Researcher: The target is a NifU family protein of the SUF system, which assembles iron-sulfur clusters. The site is a patch of helices and adjoining loops, and the binder is a helical miniprotein of 91 residues.

Target sequence: MVTESMDTNYLGDEEIYKENILDHFKNPRNFGEIKICEICHSELNPTCGDMVKIFVKLKNGNIKEAKFKGNGCAISMASASMLTEKIKGRNLKEVKKMSEREIHEMLGIHLGPVRLKCGMLSLKTLLKGIEIMEERK

Starting binder: SLEAEVNQFIRDLKADIWFLEGAVEYSEEMIAETRGKDADKYARFKNRYDIDKAALADSQEALYVFQNAPPSSPEFQYFLEKMRRERAAAQ

Folding the sequences together gives this model.
Amino acid sequence: MVTESMDTNYLGDEEIYKENILDHFKNPRNFGEIKICEICHSELNPTCGDMVKIFVKLKNGNIKEAKFKGNGCAISMASASMLTEKIKGRNLKEVKKMSEREIHEMLGIHLGPVRLKCGMLSLKTLLKGIEIMEERK
Amino acid sequence: SLEAEVNQFIRDLKADIWFLEGAVEYSEEMIAETRGKDADKYARFKNRYDIDKAALADSQEALYVFQNAPPSSPEFQYFLEKMRRERAAAQ
Repeated sequence: MVTESMDTNYLGDEEIYKENILDHFKNPRNFGEIKICEICHSELNPTCGDMVKIFVKLKNGNIKEAKFKGNGCAISMASASMLTEKIKGRNLKEVKKMSEREIHEMLGIHLGPVRLKCGMLSLKTLLKGIEIMEERK
Repeated sequence: SLEAEVNQFIRDLKADIWFLEGAVEYSEEMIAETRGKDADKYARFKNRYDIDKAALADSQEALYVFQNAPPSSPEFQYFLEKMRRERAAAQ
């Protein structure tokens, strides 16, 4: 939404991204559990103890539902909120290709290595959960 | 260079402080709204508040030191090594 309006004052754009992150922290989208799901996996950030659990239900190789639970810093929680929104309806094969670049673009601001690890927790959880599901088949 | 490294830490700290201030404020609101009404939510936001408040204080001190203390001072060296360790642990 706010990514199209590039002010010649770069600082204004960064504030829009920061507010969006805080909004996702305060009002997480898809917060909750899925009782029966193809992917149900959690990861811990050992540095700070942040935890994310991601639930995905599939239909014909597409993500039908995505939800998350967790406890952590604003970046970790907002990233999980944004990621679960972004992956709904997408093909699993496309989602498996997601990387740090997608997380950086999704958050929209520069993060140092410590905060980037927070942002990556959601994607790491999802990708590992996919791997585990595929290994069982 | 040291100057470039410290300037990057300053930028990282300023961003961290911004998010921590927002998170602390929100947790305060949720603590007040849930005290005596929802024990599980109260405990969660109290825990979040305690963690973030401590992190905020530490980040504010680091920022102040980088901006005001000589690089040779013990406090500058302490935060420099701390930030380097955190960066290394994250990579």

How do they meet?

Modeller: Every structure here is predicted, and every verdict on binding is computed from those structures rather than measured. On binder helix 1, Phe19 lies against target Lys18, Ile21, Ile75 and Ile109, while Asp16 forms a salt bridge with target Arg115. Helix 2 reaches target Gly72, and helix 3 rests by target Pro113. Each mutant is compared with the parent sequence, meaning the best design so far.

Researcher: What does W18D do in helix 1?

Modeller: It is predicted to be very harmful. Binder Trp18 lies against target Lys18, Glu19 and Leu22, whereas the mutant has no reliable placement on the target. Trading a broad ring for a short acid near Glu19 and the nonpolar Leu22 may be the problem.

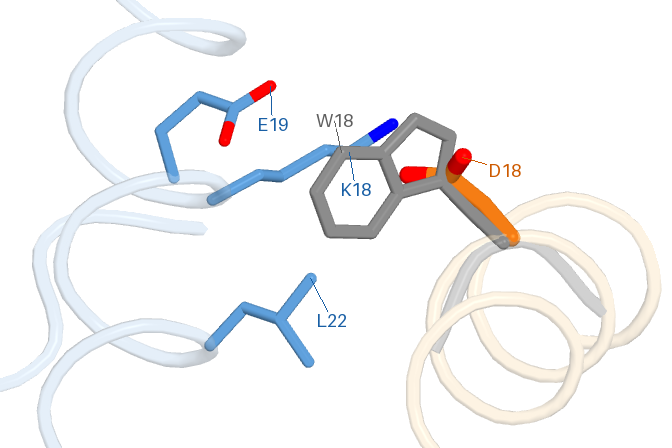
W18D laid onto the parent's pose, with the old side chain gray, the new one orange, and target Lys18, Glu19 and Leu22 blue. Only one of the repeated predictions is pictured each time, with dashes for its possible hydrogen bonds; the description keeps to bonds found in a majority of the models.

Researcher: And A90Q, at the end of helix 3?

Modeller: This is also predicted to be very harmful. Binder Ala90 sits against target Pro113, Val114 and Lys117, and with glutamine the binding arrangement becomes uncertain. A polar amide may suit this spot poorly, but there are no dependable new contacts to check that against.

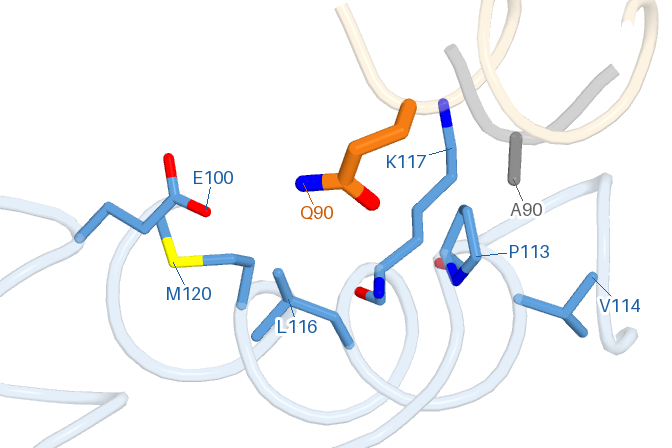
A90Q with target Glu100, Pro113, Val114, Leu116, Lys117 and Met120.

Researcher: What about R87K, on the same helix?

Modeller: The replacement is predicted to be harmful. Lysine keeps the positive charge and, like arginine, touches target Pro113, but the backbone hydrogen bond from binder Ala89 to target Lys117 disappears. That suggests the end of the helix is less well seated.

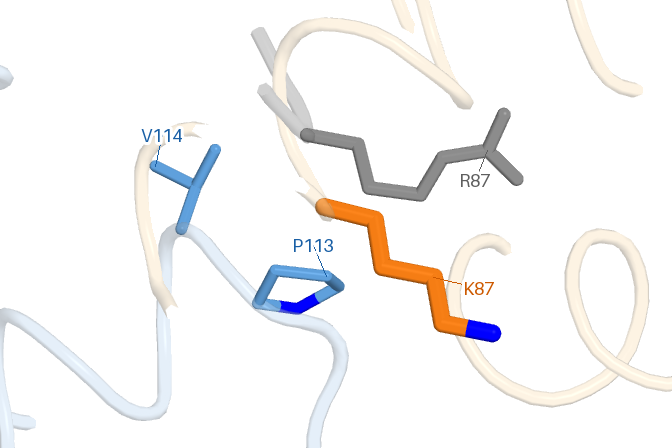
R87K beside target Pro113 and Val114.

Researcher: How does D12H fare in helix 1?

Modeller: It is predicted to be very harmful, so the starting binder remains the parent sequence. Binder Asp12 only grazes target His110, Gly112 and Pro113, yet the mutant yields no trustworthy complex. Such light contacts do not explain so large an effect.

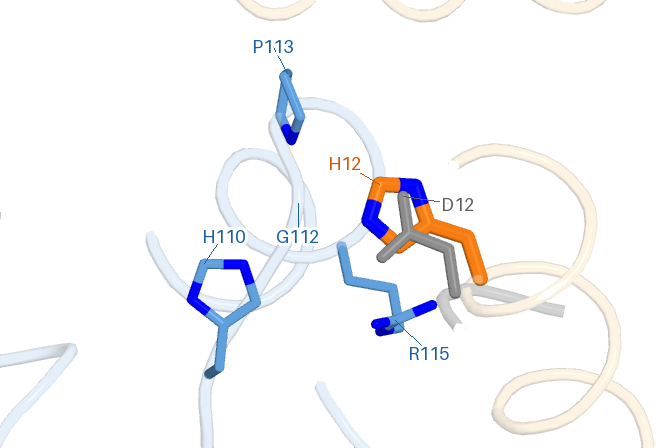
D12H near target His110, Gly112, Pro113 and Arg115.

Researcher: What happens with R48L in helix 2?

Modeller: This one is predicted to be helpful, and the mutant becomes the parent sequence. Binder Arg48 touches target Gly72 and hydrogen-bonds to its backbone, while leucine settles against target Phe25 and Cys73. A nonpolar side chain probably suits those neighbours better than a long, charged one.

The whole binder also shifts. Its Asp12 gains a hydrogen bond to target His110 and closer contact with Gly112 and Pro113. Meanwhile binder Asp16 loses its salt bridge to target Arg115, and binder Trp18 leaves target Glu19 and Leu22, so the benefit may not be purely local.

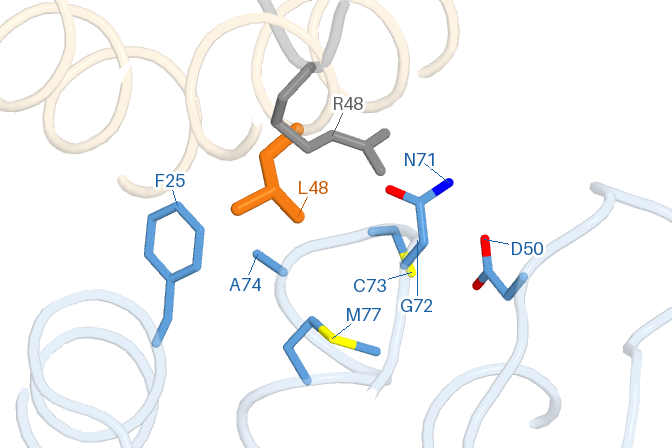
R48L with target Phe25, Asp50, Asn71, Gly72, Cys73, Ala74 and Met77.

Researcher: And D40E, also in helix 2?

Modeller: It is predicted to be harmless, with no real gain, and is not kept. Neither acid makes lasting contact with the target, so the extra length presumably has nothing to act on.

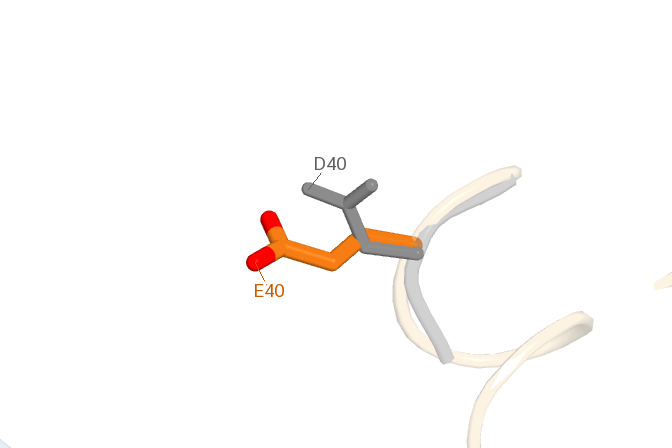
D40E, with no target residue close enough to be drawn.

Researcher: What does Y26V do in helix 1?

Modeller: Valine is predicted to be helpful, and it joins Leu48 in the parent sequence. Binder Tyr26 hydrogen-bonds to target Glu19 and leans on Leu22, Phe25 and Lys26. Valine gives up the bond but keeps the packing. A compact nonpolar group seems to fit this face of the target helix more easily, though the contacts alone do not show why.

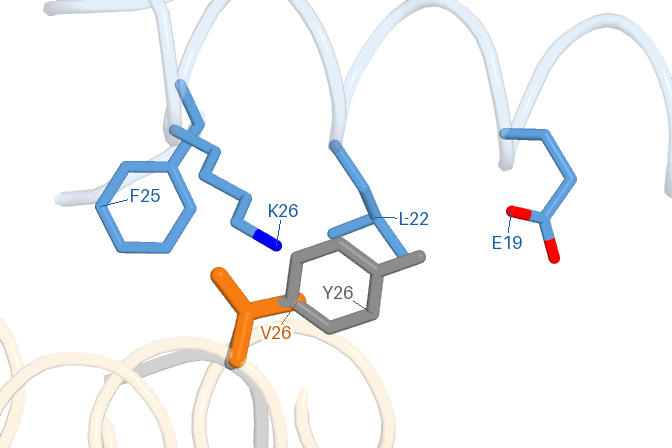
Y26V with target Glu19, Leu22, Phe25 and Lys26.

Researcher: How about R44M in helix 2?

Modeller: The predicted effect is neutral, so arginine stays. Binder Arg44 brushes target Phe25, Pro28 and Phe31, and methionine brushes Phe31 and Met77. Neither appears to engage this nonpolar patch closely enough to matter.

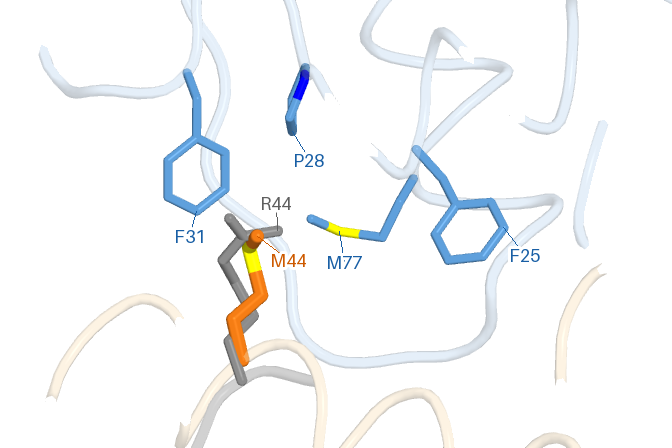
R44M near target Phe25, Pro28, Phe31 and Met77.

Researcher: What does D40E do now that Val26 is present?

Modeller: Again it is predicted to be harmless, and the parent sequence is unchanged. With either aspartate or glutamate, binder position 40 still has no consistent partner on the target.

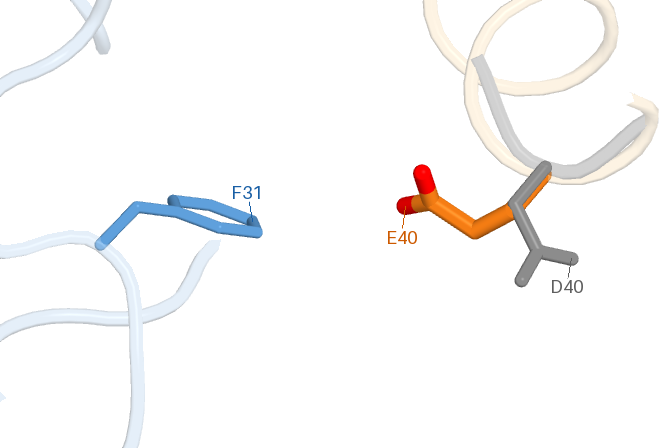
D40E with target Phe31.

Researcher: What about L48A, back in helix 2?

Modeller: The mutant's alanine is predicted to be helpful and is carried forward with Val26. Like leucine, it touches target Phe25 and Cys73. Elsewhere, binder Asn47 gains contact with target Asn71, while binder Asp12 loses contact with target Pro113. With leucine ahead of arginine and alanine ahead of leucine, a reasonable inference is that a small nonpolar residue lets helix 2 sit more snugly.

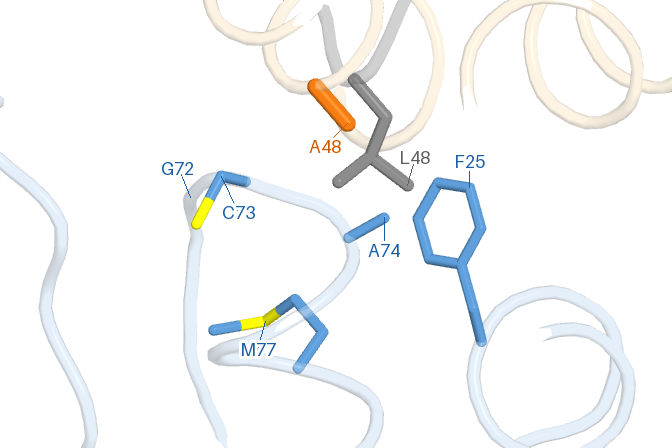
L48A with target Phe25, Gly72, Cys73, Ala74 and Met77.

Researcher: And W18V in helix 1?

Modeller: It is predicted to be harmless, though it is not adopted. In this parent, binder Trp18 spreads over target Glu14, Glu15, Lys18 and Ile109, with a hydrogen bond to Glu15 and another from its backbone to Lys18. Valine merely skims Lys18, so the ring's contacts appear dispensable here. The trouble with W18D may therefore lie more in charge than in lost bulk, although the two mutants have different parents.

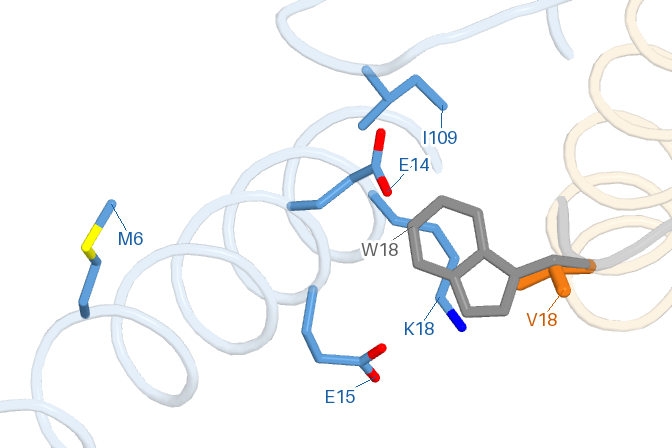
W18V with target Met6, Glu14, Glu15, Lys18 and Ile109.

Researcher: What comes of A90W in helix 3?

Modeller: Tryptophan is predicted to be neutral, and alanine stays. Binder Ala90 now touches only target Pro113. The large ring adds Glu100, Leu116, Lys117 and Met120, and hydrogen-bonds to Glu100, so a wider footprint need not make a better design. Bulk alone also seems a poor explanation for A90Q, though that mutant predates the shift in pose.

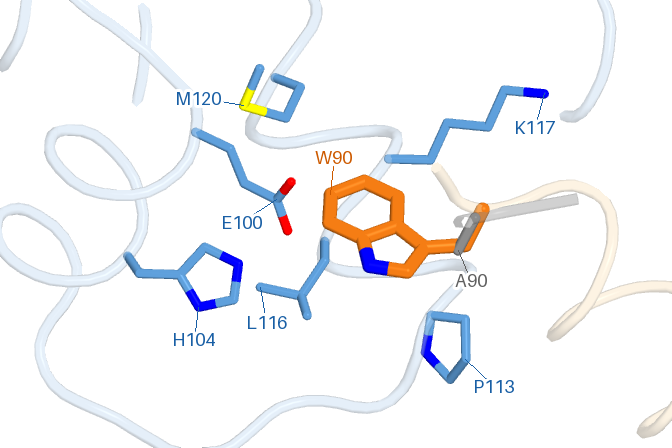
A90W with target Glu100, His104, Pro113, Leu116, Lys117 and Met120.

Researcher: How does R44Y compare in helix 2?

Modeller: It is predicted to be harmless but no improvement, and is not retained. Binder Arg44 rests on target Phe31. Tyrosine also reaches Phe25 and Met77 and hydrogen-bonds to the Phe25 backbone. However, binder Asn47 loses its hydrogen bond and packing with target Asn71, so gains and losses may cancel.

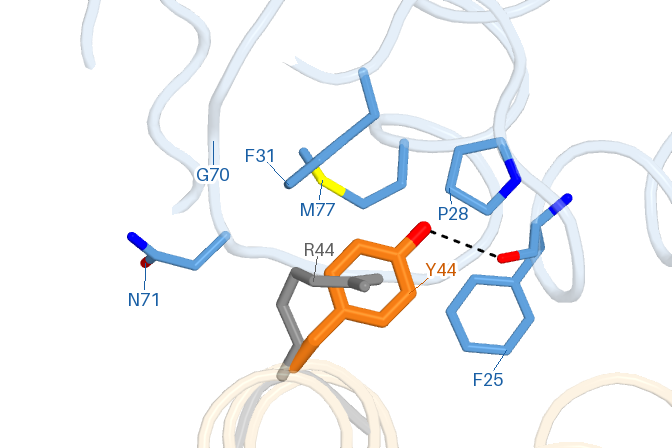
R44Y with target Phe25, Pro28, Phe31, Gly70, Asn71 and Met77.

Researcher: What about L20E in helix 1?

Modeller: The prediction is again neutral, leaving the parent sequence as it is. Both leucine and glutamate lie against target Arg115, and glutamate adds a salt bridge, while binder Ala48 loses contact with target Cys73. That loss, or the cost of stripping water from the charges, may offset the new pairing.

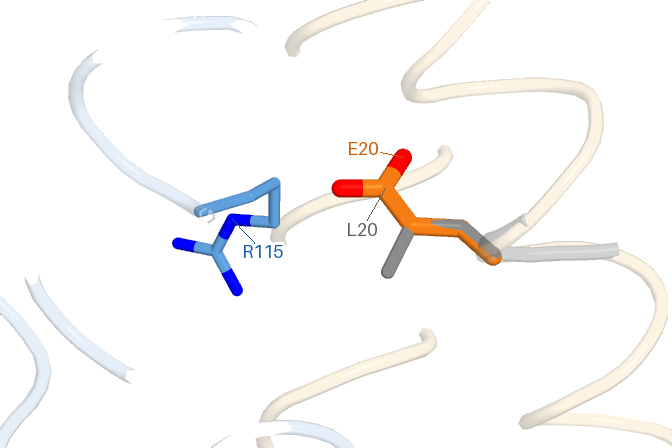
L20E beside target Arg115.

Researcher: And A90L in helix 3?

Modeller: This replacement is predicted to be harmless, and is not carried forward. Leucine keeps alanine's contact with target Pro113 and extends to Leu116 and Lys117. As with tryptophan, there seems to be room for a larger hydrophobic group but little reward for it.

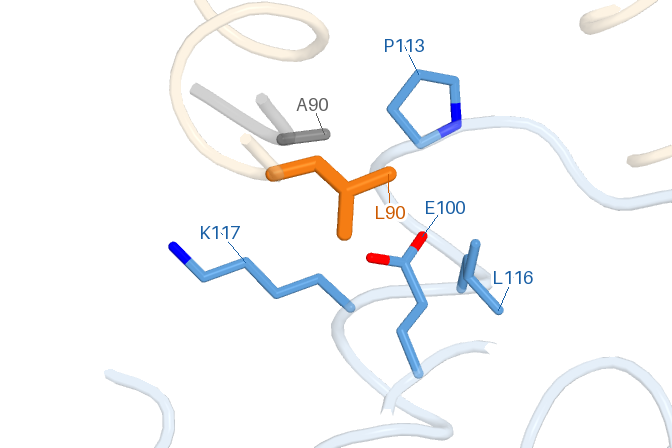
A90L with target Glu100, Pro113, Leu116 and Lys117.

Researcher: What does K14R do in helix 1?

Modeller: It is predicted to make no real difference, so lysine stays. Binder Lys14 scarcely reaches target Asp7, and arginine holds no persistent contact. The charge is conserved at a peripheral position, which probably accounts for the result.

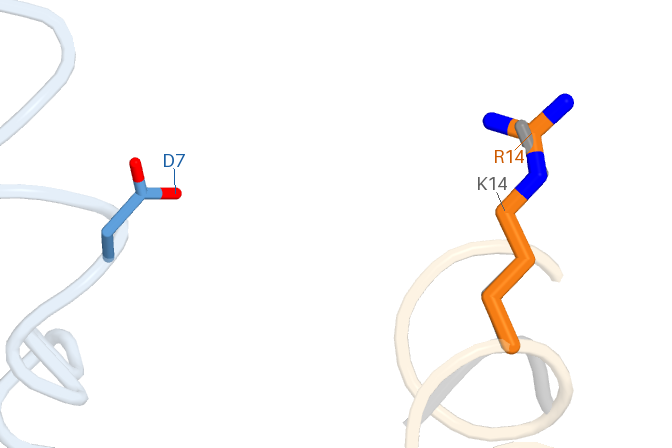
K14R near target Asp7.

Researcher: Which design comes out best overall?

Modeller: The one carrying Y26V and R48A, the latter reached by way of leucine. It is predicted to bind far better than the starting binder, and its interface is modelled with confidence.

Its sequence is: SLEAEVNQFIRDLKADIWFLEGAVEVSEEMIAETRGKDADKYARFKNAYDIDKAALADSQEALYVFQNAPPSSPEFQYFLEKMRRERAAAQ

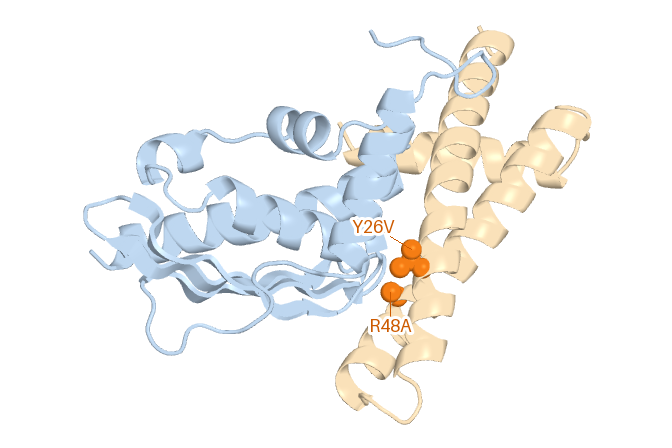
The final complex, with the target pale blue, the binder pale orange, and the changed side chains Val26 and Ala48 as orange spheres.

Researcher: So what does this target want from a binder?

Modeller: The predictions favor compact nonpolar side chains around target Phe25: valine over tyrosine at binder position 26, and alanine over leucine or arginine at 48. Binder Phe19 fills a hydrophobic patch of target Ile21, Leu22, Ala74, Ile75, Ile109 and Leu111, and binder Phe45 adds to the packing at target Phe25, although no mutant tests either phenylalanine.

Polar contacts surround this core. Binder Asp12 hydrogen-bonds to target His110, and binder Asn47 to target Asn71. Binder Asp16 and Asp52 bond to the target backbone at Gly112 and Ala74 respectively, and binder Glu29 pairs with target Lys26.

At least in the starting binder, the predictions argue against histidine at 12, aspartate at 18, lysine at 87 and glutamine at 90. In later parents they tolerate valine at 18 and the replacements tried at 14, 20, 40 and 44, as well as large hydrophobic residues at 90, without rewarding any of them. They favor a close fit near target Phe25 and Cys73 over extra contacts around the edge.